# Substitutions in a minibinder against a tetracyclin repressor-like domain

The target was the tetracyclin repressor-like C-terminal group 31 domain-containing protein from Actinomycetes.

Target sequence: MSCAAEFELFLLAARDPALRRSTDRWLDALADFARQYTDDPDRVRAVVAAIDGLLLQALLTSRPPTATEFEAVLRTLLPQA

Starting binder sequence: SNELAARFFERMLPVIAQGLRYAAENGDPEELRREVERYADLYADAFELSEEQRERVAELFRRYAEEGSEEALEELARLVREAAQ

Structure prediction before any mutation:
């Protein structure tokens, strides 16, 4: 699921149940990943938001974040991981 | 070391692939092509893939997204798992 398509998908999800299910599945998967490393629901939410933002940058910008930058953000939010 | 990034992309492979398939059915073909290349780059960075391997990942994502080829997804998973070892 791409971040650029995800923003457009949010705008369309109110009209299409299949689209809403795909978005929910994506967000649930991100949260499940974060929960492997933390029980704090606020930290889980922060990781989900950060991953979505990084993927948006990866798809929309001329200087997408690298895996190293992904790692750095994840380490910042999951310091004991 | 990109251990968390690699673990993220390995775990999310089937979900990313499904998102690309949804985009292929519902979106702009040029946007799909761009997304496929960007995810292949992210996998290549996270797993230190050769350019040949990156091109293979991109082709397999495209085949799954456009054709629904379960064989392509299985090969993708194998390639990523082997690179993770």
């Amino acid at each position: 699921m791409s971040c650029a398509a995800e923003f457009e998908l949010f705008l369309l999800a109110a009209r299409d149940p299949a689209l809403r299910r795909s978005t929910d599945r994506w967000l649930d998967a991100l949260a499940d990943f974060a929960r492997q490393y933390t029980d704090d629901p606020d930290r889980v939410r922060a990781v989900v938001a950060a991953i979505d933002g990084l993927l948006l940058q990866a798809l929309l910008t001329s200087r997408p974040p690298t895996a190293t930058e992904f790692e750095a953000v994840l380490r910042t939010l999951l310091p004991q991981a | 070391s990109n251990e968390l990034a690699a673990r993220f992309f390995e775990r999310m492979l089937p979900v990313i692939a499904q998102g690309l398939r949804y985009a292929a059915e519902n979106g702009d073909p040029e946007e799909l092509r761009r997304e496929v290349e960007r995810y292949a780059d992210l996998y290549a960075d996270a797993f230190e893939l050769s350019e040949e391997q990156r091109e293979r990942v991109a082709e397999l994502f495209r085949r799954y997204a456009e054709e629904g080829s379960e064989e392509a997804l299985e090969e993708l998973a194998r390639l990523v798992r082997e690179a993770a070892q």

Every structure and binding outcome described here came from computation, and none from measurement.

1. The first variant carried L4E. In the starting design, L4 of the binder's first helix lay against target residues Y37, E71, L74, R75 and A81, and its backbone hydrogen-bonded to E71. Predicted affinity fell sharply, and the starting design remained the incumbent. The variant could not be placed reliably on the target. Glutamate probably introduced a charge where leucine had covered nonpolar surface, close to the target's own acidic E71.

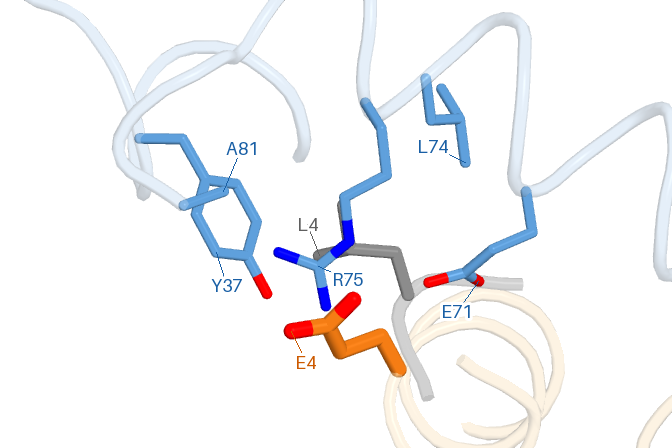
L4E laid onto the earlier design's pose near target Y37, E71, L74, R75 and A81, with the old side chain gray, the new one orange and target residues blue. The close-ups each come from a single predicted structure, whose polar contacts are dashed; the discussion ignores those that don't recur across predictions.

2. A46M lengthened a residue in the binder's second helix that had only grazed target A67. The substitution was predicted to be advantageous, and the variant became the incumbent. M46 reached target P65, T66, A67 and F70 and formed a backbone-to-backbone hydrogen bond with A67. The binder also repositioned: its A5 met target A67, L42 met L55, and D45 moved from A67 to P64, while V15 and I16 left target A29 and W26. The flexible, nonpolar methionine probably filled space that alanine could not, where a target loop runs into a helix.

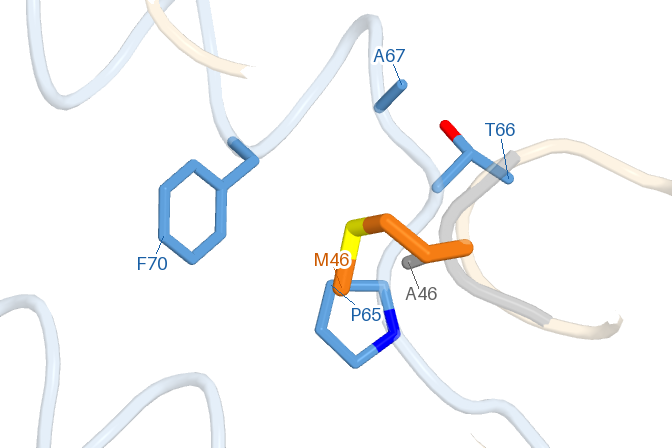
A46M with target P65, T66, A67 and F70, the old binder laid onto the new pose.

3. N2G and N26R were introduced together. Binder N2, just ahead of the first helix, had rested against target A67, whereas N26 had no lasting contact with the target. The pair was predicted to bind worse than the incumbent and was discarded. G2 merely brushed target E71, and R26 stayed clear of the interface. Binder F47 lost its contact with target A67, although V15 recovered A29. Glycine may have loosened the start of the helix, but neither substitution was tested alone, so the loss could not be assigned.

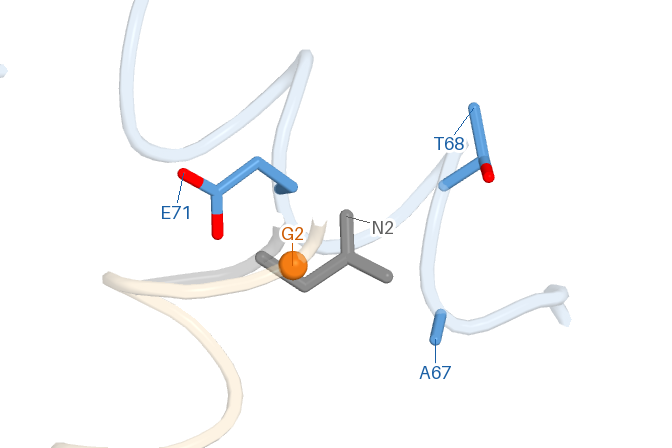
N2G with target A67, T68 and E71.

4. R7A removed a first-helix arginine that had hydrogen-bonded to target Y37. The substitution was predicted to be tolerated, with essentially no change in affinity, and the incumbent was retained. A7 made only glancing contact with target F33 and Y37, while binder E3 gained a salt bridge to target R75. Either the original hydrogen bond contributed little or the new salt bridge made up for it.

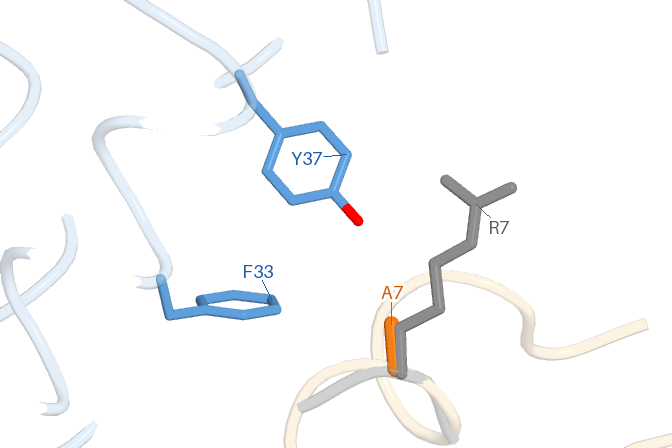
R7A with target F33 and Y37.

5. A5N altered a binder residue that sat against target A67 and F70 and hydrogen-bonded through its backbone to E71. Predicted affinity was lower, so alanine stayed. N5 kept the backbone bond, contacted target F70 and E71, and added hydrogen bonds to the target backbone at A67 and E71. Elsewhere, binder Y22 gained target L19, but L4 lost its side-chain contact with E71, L42 left L55, and D45 left P64. The larger, polar residue appeared to disturb the surrounding fit by more than its hydrogen bonds repaid.

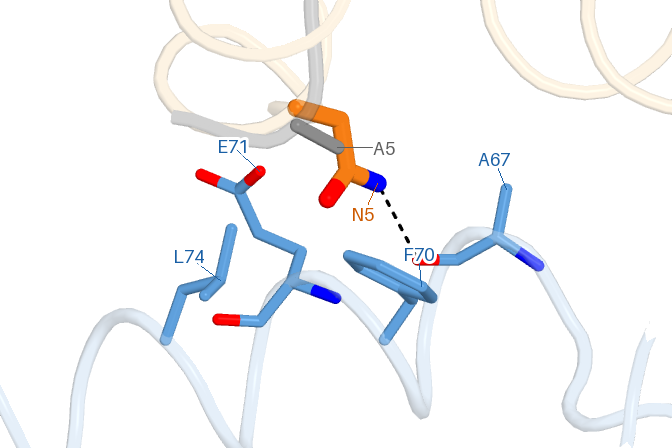
A5N with target A67, F70, E71 and L74.

6. L4Y placed an aromatic ring where the binder's leucine had touched target Y37, E71, L74, R75 and A81. This variant was predicted to bind worse and was set aside. Y4 preserved the backbone bond to target E71 and most of the same neighbours, exchanging A81 for L78. The contacts alone did not explain the decline, although a rigid, flat ring may have fitted the site less closely than branched leucine.

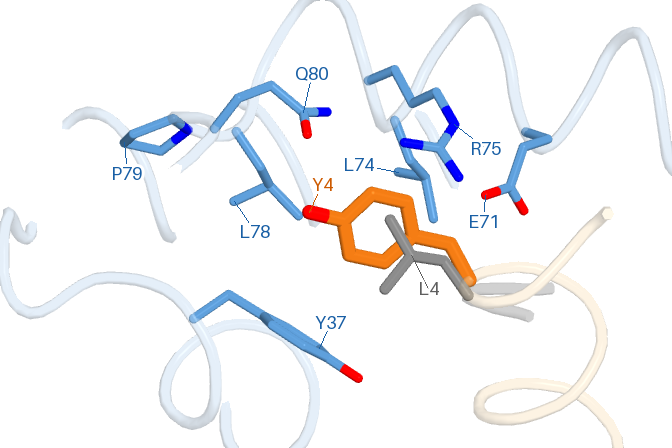
L4Y with target Y37, E71, L74, R75, L78, P79 and Q80.

7. The next variant combined L4W with E48Q. Binder L4 occupied the site around target Y37, L74 and R75, while E48, in a binder loop, only skimmed target T66. The combination was predicted to be severely damaging, and the incumbent stood. No dependable binding arrangement emerged. An oversized tryptophan would be consistent with the tyrosine result, but a contribution from E48Q could not be excluded.

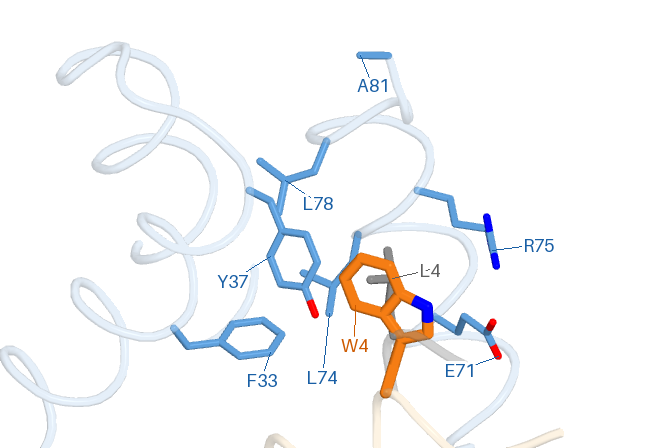
L4W with target F33, Y37, E71, L74, R75, L78 and A81.

8. R7A was next paired with R38M. In the incumbent, binder R7 hydrogen-bonded to target Y37, and R38, in the second helix, leaned on target L59. Predicted affinity rose, and both substitutions were carried forward. M38 maintained the contact with L59, while A7 again lay loosely beside target F33 and Y37 and binder E3 again paired with target R75. Because R7A alone had been neutral on the same incumbent, the gain most likely depended on R38M. Methionine could plausibly cover the target leucine without holding a charged group near it.

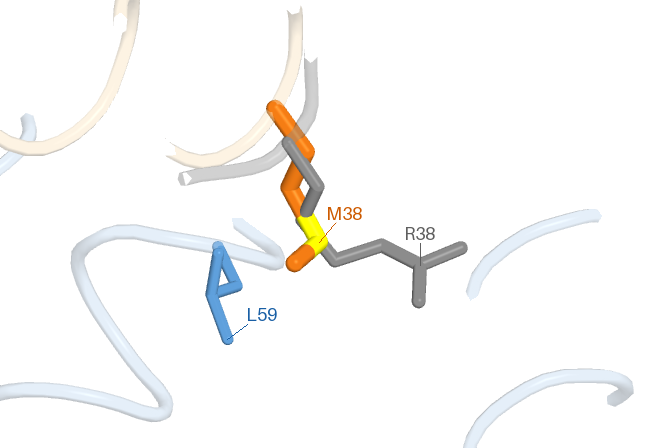
R38M with target L59.

9. R11H replaced a first-helix arginine that by then had only marginal contact with target A29 and D32. The variant was predicted to bind better and took over as incumbent. H11 hydrogen-bonded to the backbone of target A29 and settled against D32 and F33. Further along the helix, binder V15 and I16 regained target A29 and W26. The compact ring, offering both a flat face and a hydrogen-bonding nitrogen, seemed to let this stretch lie closer to the target helix.

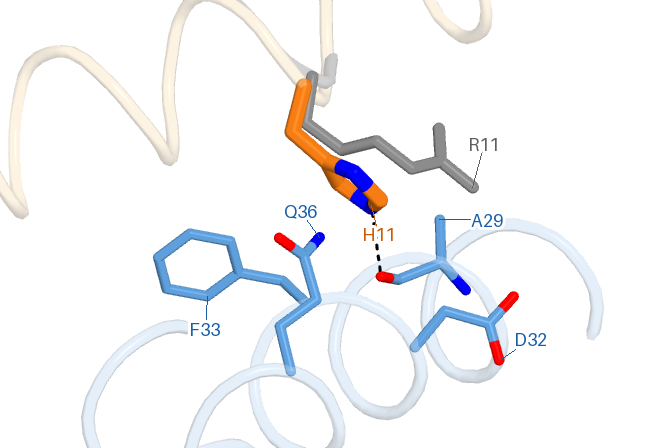
R11H with target A29, D32, F33 and Q36.

10. F8Y added a hydroxyl to the binder phenylalanine that nestled among target L30, F33, I51, L55 and F70. The change was expected to hurt binding and was not kept. Y8 retained these neighbours except L55. Binder F9 also lost target L55, L42 lost L59, and M46 lost P65, although H11 gained a hydrogen bond to target Q36 and V15 reached W26. This hydrophobic pocket probably offered the hydroxyl neither room nor a polar partner.

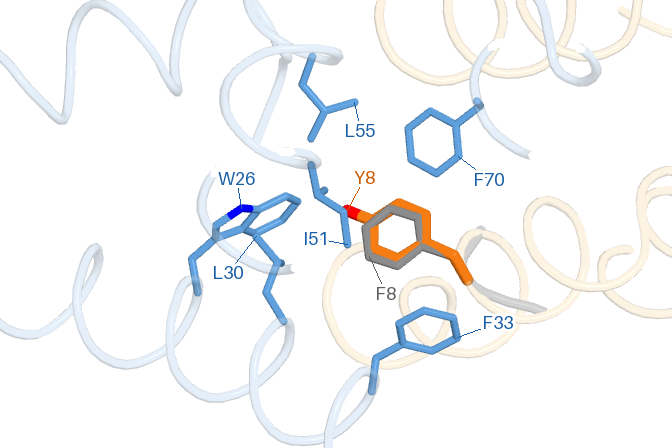
F8Y with target W26, L30, F33, I51, L55 and F70.

11. A5P put proline in place of the binder alanine that touched target A67 and F70 and made a backbone hydrogen bond to E71. Predicted affinity dropped steeply, leaving the incumbent unchanged. P5 contacted target A67, F70 and E71, but the hydrogen bond disappeared, as proline has no backbone NH to donate. Binder E3 also lost its backbone bond to E71, N2 lost contact with that residue, and F9 left target L55; H11 gained a bond to Q36. Target E71 probably capped the exposed NH groups at the start of the binder helix. Together with A5N, this suggested that position 5 needed both a small side chain and a free NH.

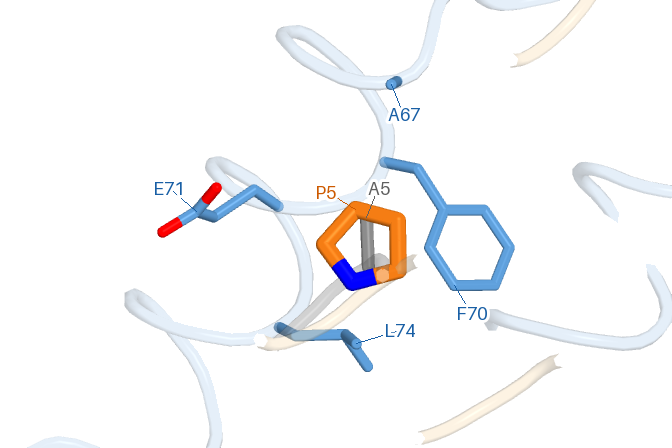
A5P with target A67, F70, E71 and L74.

12. L4F exchanged the binder leucine, then in contact with target Y37, E71, L74 and R75, for phenylalanine. The variant was predicted to bind far worse and was dropped. F4 kept those neighbours and its backbone bond, and also reached target F33 and L78. However, binder N2 lost target E71, E3 lost its backbone bond to E71, and M46 lost P65. The ring may have displaced the start of the helix. Since phenylalanine lacks a hydroxyl, the difficulty with aromatic residues here appeared to lie in size or shape more than in polarity.

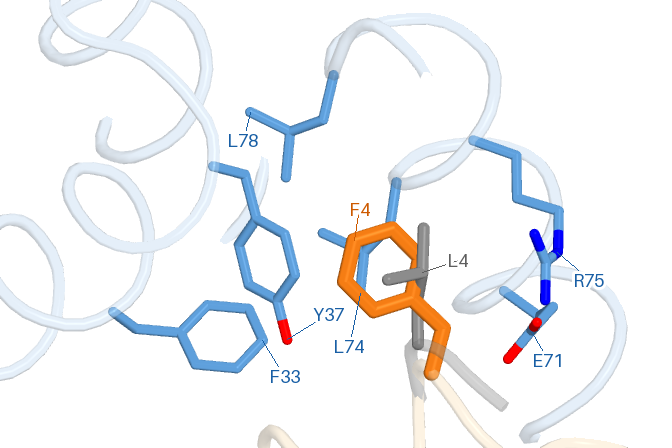
L4F with target F33, Y37, E71, L74, R75 and L78.

13. F9L shortened a binder side chain that had lain against target L55 and F70. Predicted affinity was lower than for the incumbent, which kept its phenylalanine. L9 made no persistent contact with the target. Binder N2, L42 and M46 also lost target E71, L59 and P65, respectively, while H11 bonded to Q36. Leucine, although hydrophobic, apparently lacked the reach and breadth needed to meet L55 and F70.

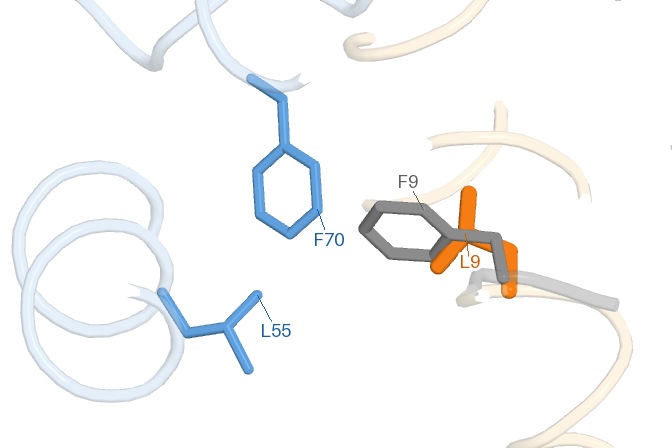
F9L with target L55 and F70.

14. F8R substituted arginine for the binder ring enclosed by target L30, F33, I51, L55 and F70. This was predicted to be highly damaging, and F8 was retained. The prediction gave no trustworthy placement of the binder. Burying a charge among these nonpolar residues would be costly, an interpretation that agreed with the milder penalty for tyrosine's hydroxyl.

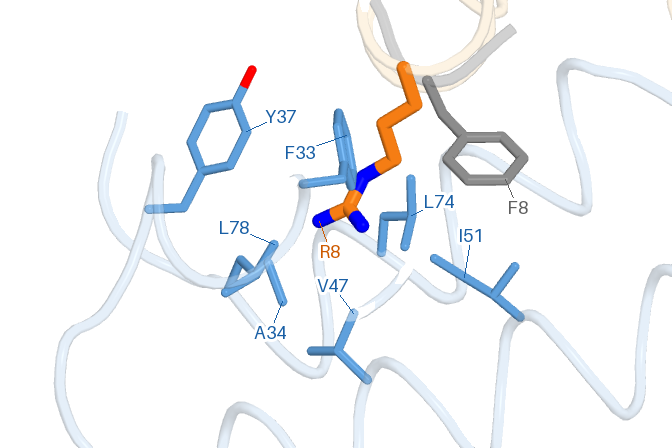
F8R laid onto the earlier design's pose, with target F33, A34, Y37, V47, I51, L74 and L78.

15. D45N neutralised a second-helix aspartate that rested against target P64. Predicted affinity was about the same, and the incumbent was not replaced. N45 made the same contact. The two side chains are similar in size, and the charge appeared to matter little beside this target proline.

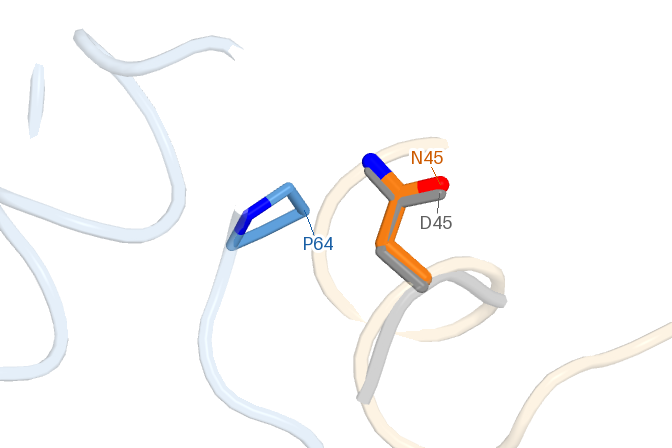
D45N with target P64.

16. L4F was combined with E48Q. Binder L4 had contacted target Y37, E71, L74 and R75, and E48 had only grazed T66. The pair was expected to hurt binding, though less than L4F alone, and was not adopted. F4 again extended to target F33 and L78, while Q48 remained at the fringe of T66. Binder N2 traded its contact with target E71 for a hydrogen bond to T68, E3 lost its backbone bond to E71, and L42 lost L59. E48Q may have softened the penalty, but its own contacts did not show how.

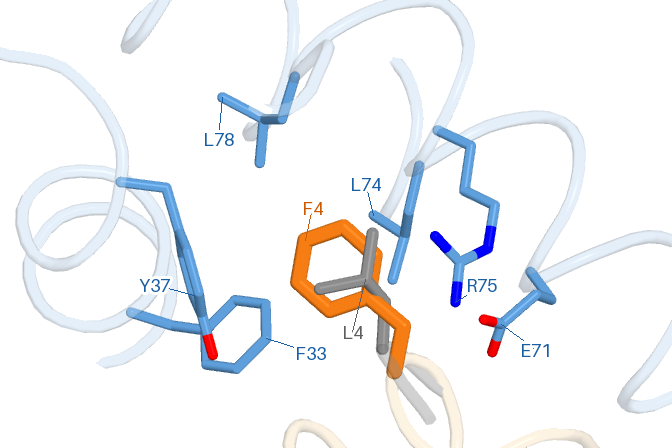
L4F with target F33, Y37, E71, L74, R75 and L78.

The best design overall was the variant from paragraph 9, which carried R7A, R11H, R38M and A46M. Its interface was modelled with confidence, and it was predicted to bind far better than the starting design.

Final binder sequence: SNELAAAFFEHMLPVIAQGLRYAAENGDPEELRREVEMYADLYADMFELSEEQRERVAELFRRYAEEGSEEALEELARLVREAAQ

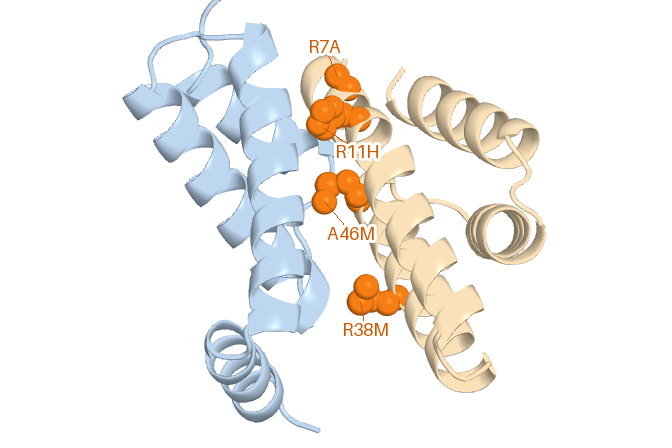
The whole final complex, with the target pale blue, the binder pale orange and side chains that differ from the start as orange spheres.

Taken together, the predictions favored a largely hydrophobic interface with a few well-placed backbone hydrogen bonds. In the binder's first helix, they favored phenylalanine at position 8, among target L30, F33, I51, L55 and F70, and at position 9, against L55 and F70. Leucine was preferred at position 4, beside target Y37, L74 and R75, and alanine at position 5, with the backbone of positions 3 to 5 free to bond to target E71. Histidine suited position 11, near target A29, D32 and F33. Binder M12, V15 and I16 covered the patch around target W26 and A29, but were never varied.

In the second helix, the predictions favored methionine at position 38, against target L59, and at position 46, spanning target P65 to A67 and F70. Neither the arginine at position 7 nor the charge at position 45 appeared necessary. The changes to avoid were charged or aromatic residues at position 4, asparagine or proline at 5, polar groups at 8, and a smaller side chain at 9. Additional contacts at one position were not predicted to help when they came at the expense of the surrounding fit.